# Tuning a nanobody against a bacterial DUF3307 protein

One lysine on this target, a bacterial DUF3307 domain-containing protein, meets the starting nanobody in two ways: it packs against a tyrosine, and its backbone hydrogen-bonds to an asparagine. Every structure and binding outcome here is a computer prediction, not a measurement.

Target: MHWIYAHFIGDYIIQNDWMANNKKSSPWPAMVHALVYLIPFLFCPLTWWQILFIGLQHYIQDRSSFVHQFLLLKGSAKFASAPYAPWSLILTDNIFHILWIALVASSTGY

Starting nanobody: QVQLQESGGGLVQAGGSLRLSCAASGSIDDHALYGWYRQAPGKQREFVAISADLLTYLAGSVKGRFTISRDNAKNTVYLQMNSLEPEDTAVYYCNVIQNYQEYWGQGTQVTVSA

Predicted complex (target, then binder):
Amino acid sequence: MHWIYAHFIGDYIIQNDWMANNKKSSPWPAMVHALVYLIPFLFCPLTWWQILFIGLQHYIQDRSSFVHQFLLLKGSAKFASAPYAPWSLILTDNIFHILWIALVASSTGY
Amino acid sequence: QVQLQESGGGLVQAGGSLRLSCAASGSIDDHALYGWYRQAPGKQREFVAISADLLTYLAGSVKGRFTISRDNAKNTVYLQMNSLEPEDTAVYYCNVIQNYQEYWGQGTQVTVSA
Repeated sequence: MHWIYAHFIGDYIIQNDWMANNKKSSPWPAMVHALVYLIPFLFCPLTWWQILFIGLQHYIQDRSSFVHQFLLLKGSAKFASAPYAPWSLILTDNIFHILWIALVASSTGY
Repeated sequence: QVQLQESGGGLVQAGGSLRLSCAASGSIDDHALYGWYRQAPGKQREFVAISADLLTYLAGSVKGRFTISRDNAKNTVYLQMNSLEPEDTAVYYCNVIQNYQEYWGQGTQVTVSA
């Protein structure tokens, strides 16, 4: 299975409202989400440390305000504000997850 | 669930100052994104300021005159408005985004007389 499918399965098919709505507010929903997010990646030709780095980054980003801060720092405050928010934030969040997985997966020629 | 209450609006002469407050009730994390918006009669709601953690951003039309600050212990964000102009007359709205969910206050009227 290509890792792009694993990402969308983990973030959109497996994730529920409890995970999505509480992961920035509490470490427990974020940890549960990161762990179940990794399940589809077990069907990808990835090493255990690649899967570990994918899961760790996903948890750290989901717990942080990185996406908000990135958009403000690069001068995209209007894009980070209504009416584009919260969809602009969700889109940017997904792009960073995908870029990280692409970088990690490239380390073995995937 | 989050409920927002704005206060501190009123009538002021041009060149004067006002301080708006927005108190949030409910569970708010320290990473919530606070914003101020305004809507003048017959115009679209426009962006005024955003506070995200230690970062703040102000619209060009108010930069240098307005300051946004927050008190996480009280779940309150402030908009200090100095050197007010009649063009600043609007209903000012508070906004919070937390866990990619958006919450709005009811607004407070600011009127700046010439």

Numbering runs sequentially along each chain, not by an antibody scheme. The lysine is target K24, part of a polar stretch from N21 to S25. The nanobody's CDR3 loop spans that stretch and hydrophobic target L89 and I90. CDR1 reaches target S25 and S65, CDR2 covers Q69, L72 and L73, and the framework rests on S81 and A82.

Each variant changes the nanobody and is compared with the incumbent, the best design so far.

## D29N

Swap in D29N and predicted binding stays about the same. Asparagine keeps the hydrogen bond to target S25 and adds packing there, suggesting that the negative charge is dispensable. The starting design remains the incumbent.

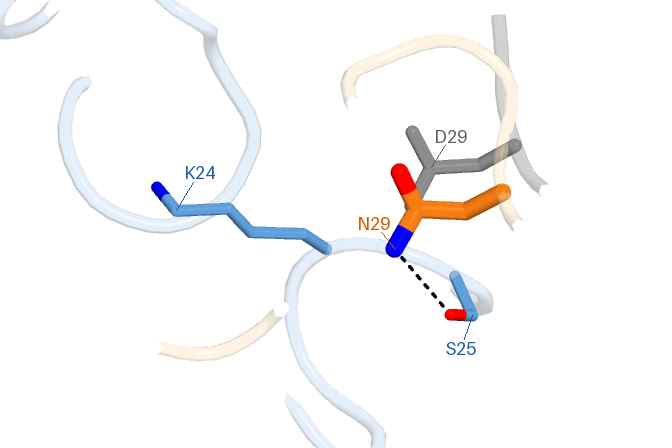
D29N beside target K24 and S25, with the old side chain gray, the new one orange and target residues blue. Only one of the repeated predictions is pictured each time, with dashes for its possible hydrogen bonds; the description keeps to bonds found in a majority of the models.

## L55V/N99Y

For predicted binding, L55V/N99Y is detrimental, and it is dropped. In the incumbent, L55 lies against target Q69, L72 and L73, while N99 hydrogen-bonds to target S25 and the backbone of N21 and K24. The variant cannot be placed reliably. Valine may be too short, tyrosine too bulky, or both.

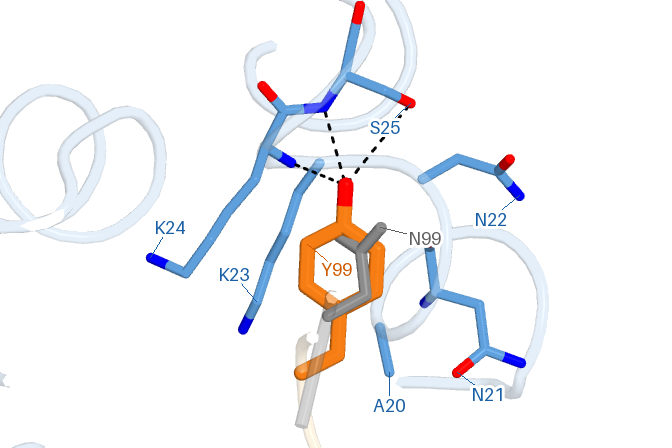
N99Y beside target A20 through S25.

## D29H/D53E

The D29H/D53E variant is a keeper: it is predicted to bind better and becomes the incumbent. H29 trades a hydrogen bond to target S25 for packing on K24 and S25. E53 keeps the bond to target S65 but loses the one to Q69.

Nanobody H31 also gains contact with target S64 and hydrogen bonds to H68 and the R63 backbone. The benefit may come from CDR1 settling more snugly, though neither change can claim it alone.

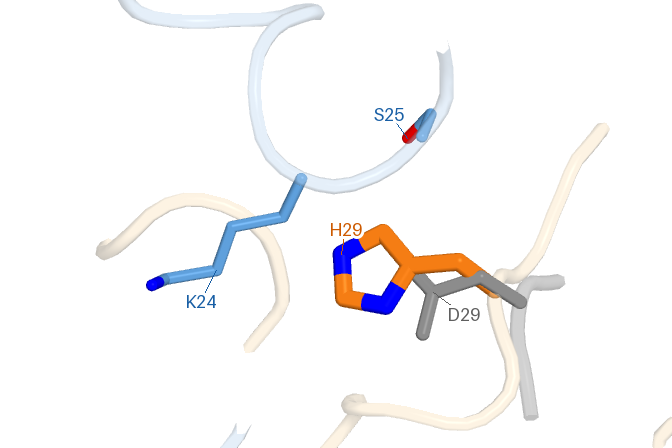
D29H beside target K24 and S25.

## L33Y/Y100F

Introduce L33Y/Y100F and the nanobody is predicted to bind more weakly, so the incumbent stays. Y33 keeps target H68 and adds A80 and L89. F100 still touches target L89, I90 and D93, but loses K24 and the hydrogen bond to D93. Nanobody H31, I50 and A52 also lose contacts, so the larger residue at 33 may be displacing its neighbours.

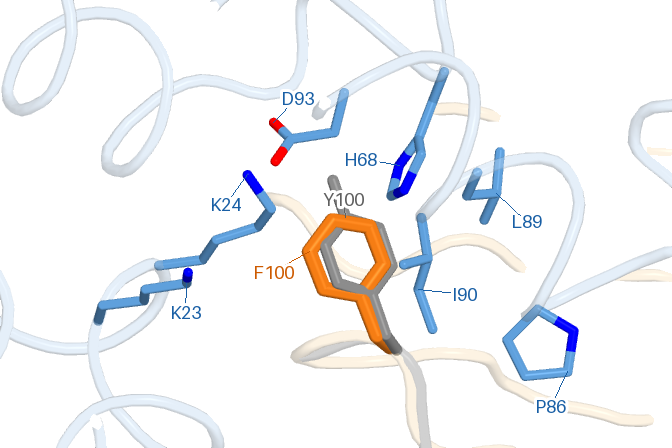
Y100F with target residues including K24, L89, I90 and D93.

## L54F/L55I

As far as modelled binding goes, L54F/L55I is neutral and is not adopted. Position 54 still meets target Q69, and isoleucine reproduces leucine's contacts with target Q69, L72 and L73. This patch appears to accept either hydrophobic shape.

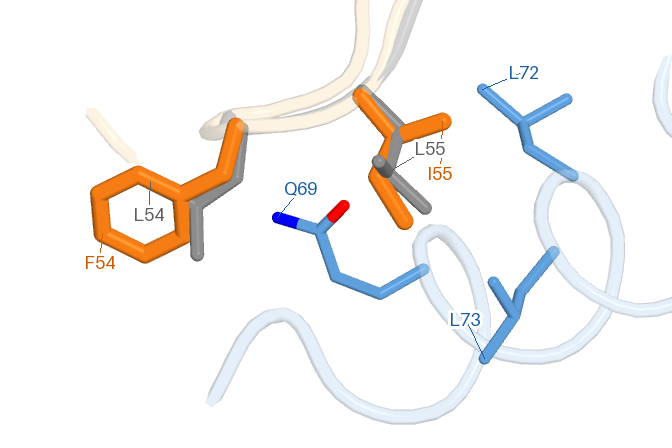
L54F and L55I beside target Q69, L72 and L73.

## H31N

The H31N variant becomes the incumbent, with far better predicted binding. Asparagine preserves the hydrogen bonds to target R63 and H68, gives up packing on S64, and adds a bond to the K24 backbone. Nanobody N99 also gains a bond to the backbone of target K23.

A compact amide can both donate and accept hydrogen bonds, and it plausibly bridges the target's K24 and R63 backbones better than a histidine ring does.

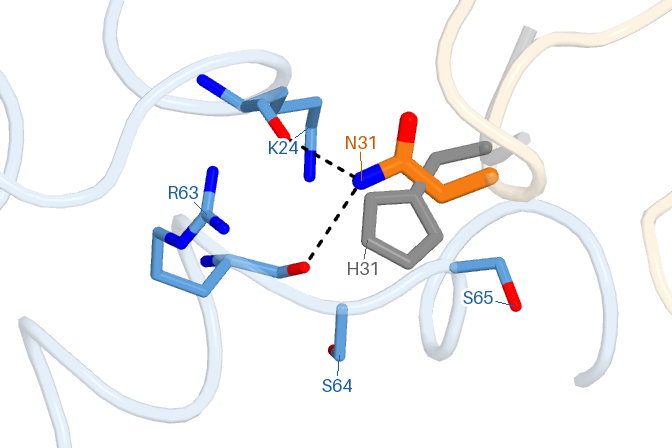
H31N among target K24, R63, S64 and S65.

## L33Y/N99L/Y100S

Put in L33Y/N99L/Y100S and predicted binding is far weaker, so the variant is discarded. The incumbent's L33 touches target H68, its N99 bonds along the polar stretch, and its Y100 covers target L89 and I90. No trustworthy pose emerges for the variant. Losing both an amide and an aromatic ring is a likely cause, but the changes cannot be separated.

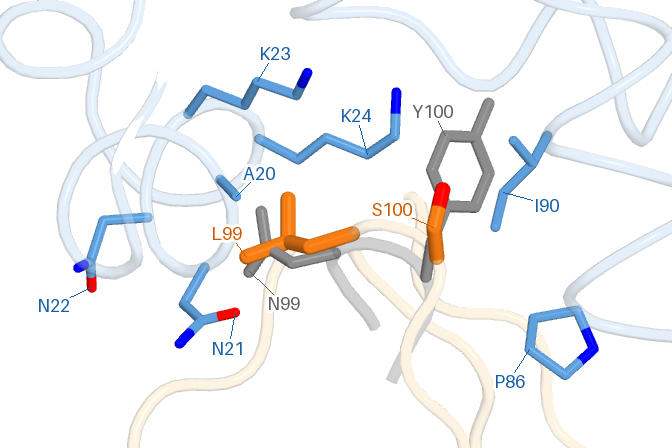
N99L and Y100S near target A20 through K24, P86 and I90.

## I50W/Q98Y

In computed binding, I50W/Q98Y is severely detrimental and is rejected. Beforehand, I50 nestles against target L72, A80 and S81, and Q98 touches target S25. The new arrangement is uncertain, but either large ring could crowd the interface.

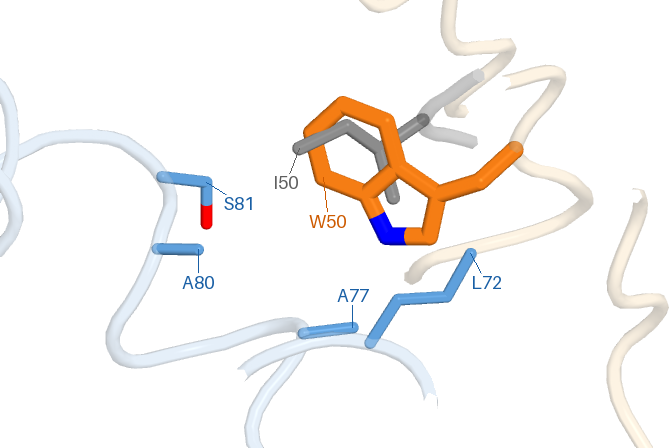
I50W among target L72, A77, A80 and S81.

## Y34W/Y57Q/E102Q

The Y34W/Y57Q/E102Q variant is kept as the new incumbent, with better predicted binding. Position 34 has no consistent target contact before or after, while 57 stays on target A77 and 102 on target P86. Elsewhere, nanobody L33 gains target L89, F47 gains target A77, and I50 loses target A80. These small shifts do not clearly explain the improvement.

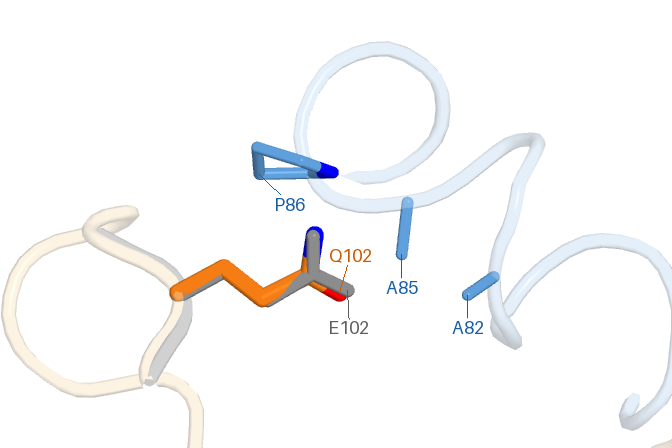
E102Q near target A82, A85 and P86.

## T56N/I97S

Swap in T56N/I97S and the nanobody is expected to be a far weaker binder, leaving the incumbent in place. T56 only grazes target L72, whereas I97 sits on target P86 and L89. Replacing that hydrophobic contact with a small, polar serine is the likelier cause, although the change is not isolated and the variant has no dependable pose.

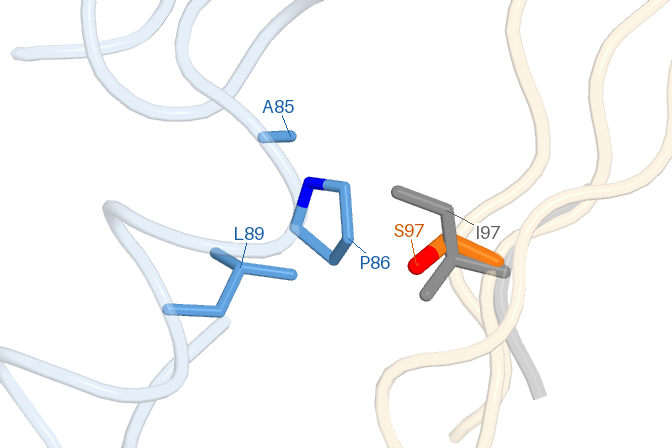
I97S, laid onto the incumbent's pose, beside target A85, P86 and L89.

## L54W

For predicted affinity, L54W is neutral, and leucine stays. Tryptophan rests on target Q69 as leucine and phenylalanine do, so extra bulk seems to find nothing more to grip.

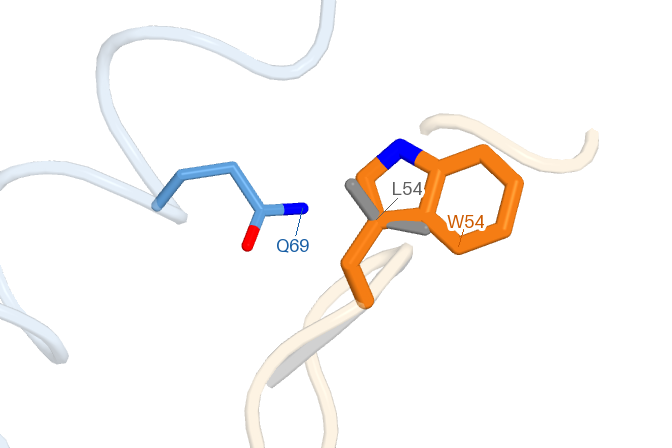
L54W beside target Q69.

## L54H/Q57Y

The L54H/Q57Y variant is one to drop, with worse predicted binding. H54 loses steady contact with target Q69. The restored Y57 still meets target A77, but nanobody L33 loses target L89. Either the lost packing at 54 or the reversal at 57 could be responsible.

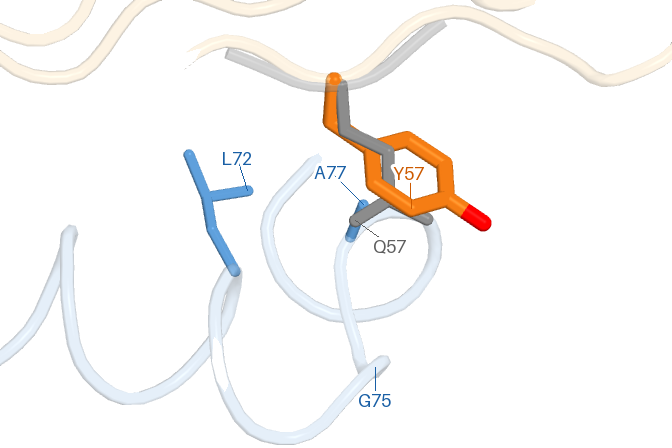
Q57Y near target L72, G75 and A77.

## H29D/E53D

Restore the original aspartates with H29D/E53D and modelled binding weakens, so H29 and E53 stay. D29 regains its hydrogen bond to target S25, but the shorter D53 loses its bond to target S65, and nanobody N99 loses its bond to the S25 backbone. Glutamate's reach may matter, though these positions again change only as a pair.

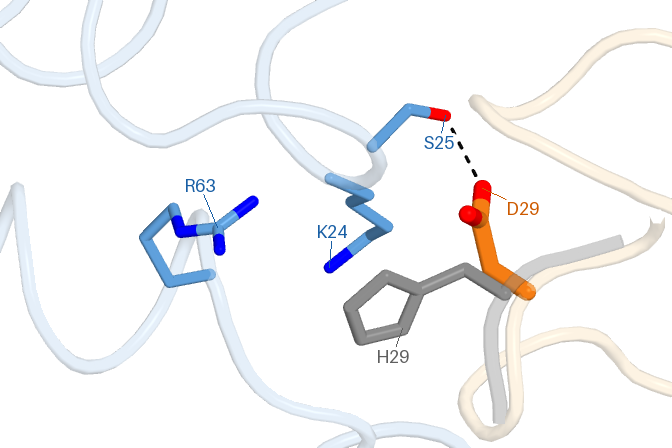
H29D near target K24, S25 and R63.

## A32N

As far as predicted binding goes, A32N is detrimental and is set aside. Both residues merely brush target H68, but the surrounding hydrogen bonds rearrange. Nanobody N31 exchanges its bonds to target K24 and H68 for the S64 backbone, while E53 switches from target S65 to H68 and Q69. Alanine may help by leaving its neighbours undisturbed.

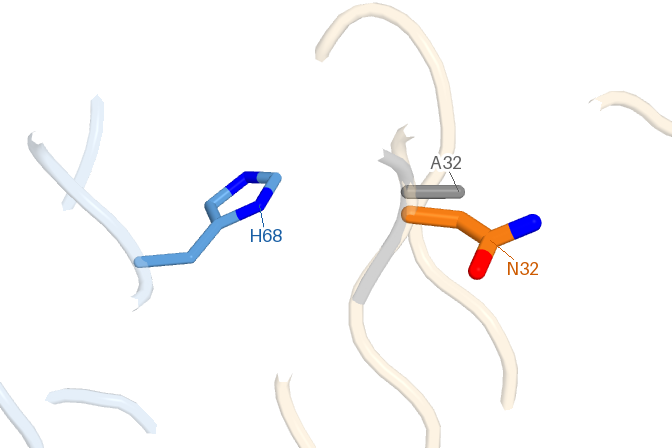
A32N beside target H68.

## Y100P

The Y100P variant is dropped, since it is predicted to bind worse. Tyrosine spans target K24, L89, I90 and D93, whereas proline only skims A20, N21 and P86. Nanobody L33, I97 and N99 lose contacts too. Proline removes the broad aromatic surface, and its constrained backbone may also reshape CDR3.

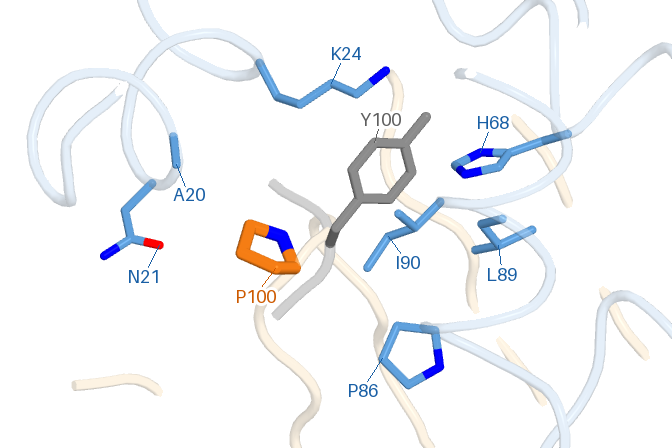
Y100P with target residues including A20, N21, K24, P86, L89 and I90.

## N31R

Introduce N31R and the nanobody ends up a weaker predicted binder, so asparagine stays. Arginine keeps the hydrogen bonds to target K24, R63 and H68, but brings a positive charge close to that of R63. Repulsion is a plausible cost. Nanobody N99 also loses its bond to target K23, and Y100 slips off target D93.

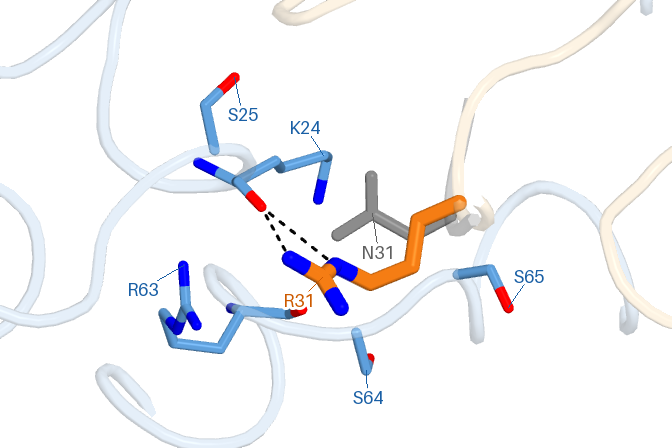
N31R among target K24, S25, R63, S64 and S65.

## T56S/N99D

In modelled binding, T56S/N99D is neutral, and the incumbent holds. Position 56 still only grazes target L72. D99 keeps hydrogen bonds to target K23, K24 and S25 but loses the one to N21. Nanobody Q98 gains target S25, while Y100 loses target D93. Aspartate's similar size and shape probably let it stand in for asparagine.

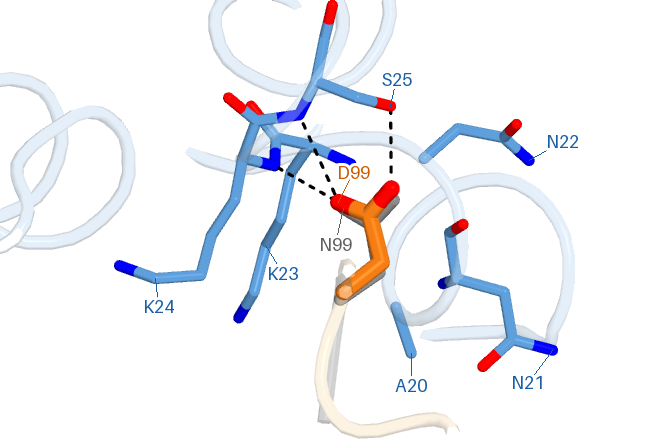
N99D beside target A20 through S25.

## D29H/H31N/Y34W/D53E/Y57Q/E102Q

The best design overall carries these changes. It is predicted to bind far better than the starting nanobody, and its interface is modelled with confidence.

Final nanobody: QVQLQESGGGLVQAGGSLRLSCAASGSIHDNALWGWYRQAPGKQREFVAISAELLTQLAGSVKGRFTISRDNAKNTVYLQMNSLEPEDTAVYYCNVIQNYQQYWGQGTQVTVSA

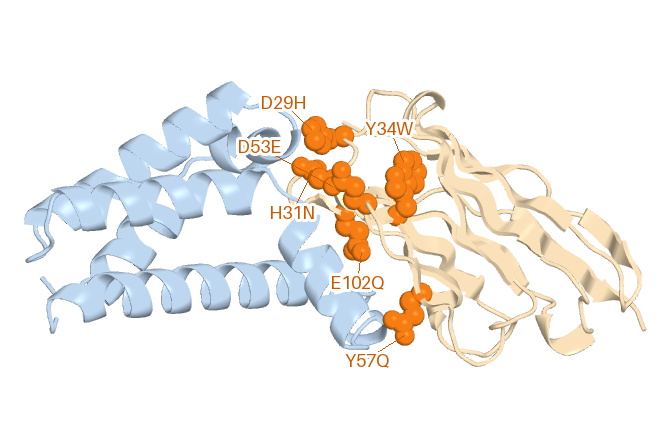
The final complex, with the target pale blue, the nanobody pale orange and side chains that differ from the start as orange spheres.

## What this target wants

The predictions favor compact polar side chains against the target's backbone. The clearest case is nanobody N31, bridging target K24 and R63. At nanobody position 99, asparagine or apparently aspartate suits the stretch from target K23 to S25.

They also favor hydrophobic cover nearby: nanobody I97 and Y100 around target L89, and I50 and a leucine or isoleucine at 55 around target L72. Much of that evidence comes from combined changes. Position 54 accepts leucine, phenylalanine or tryptophan. H29/E53 and W34/Q57/Q102 are supported only as groups, while framework Y37, F47 and W104 contact the target between A77 and A82 but go untested.

The predictions argue against arginine near target R63, asparagine at nanobody position 32 and proline at 100. More tentatively, they disfavor bulky rings at 33, 50 or 98, serine at 97, and leucine or tyrosine at 99.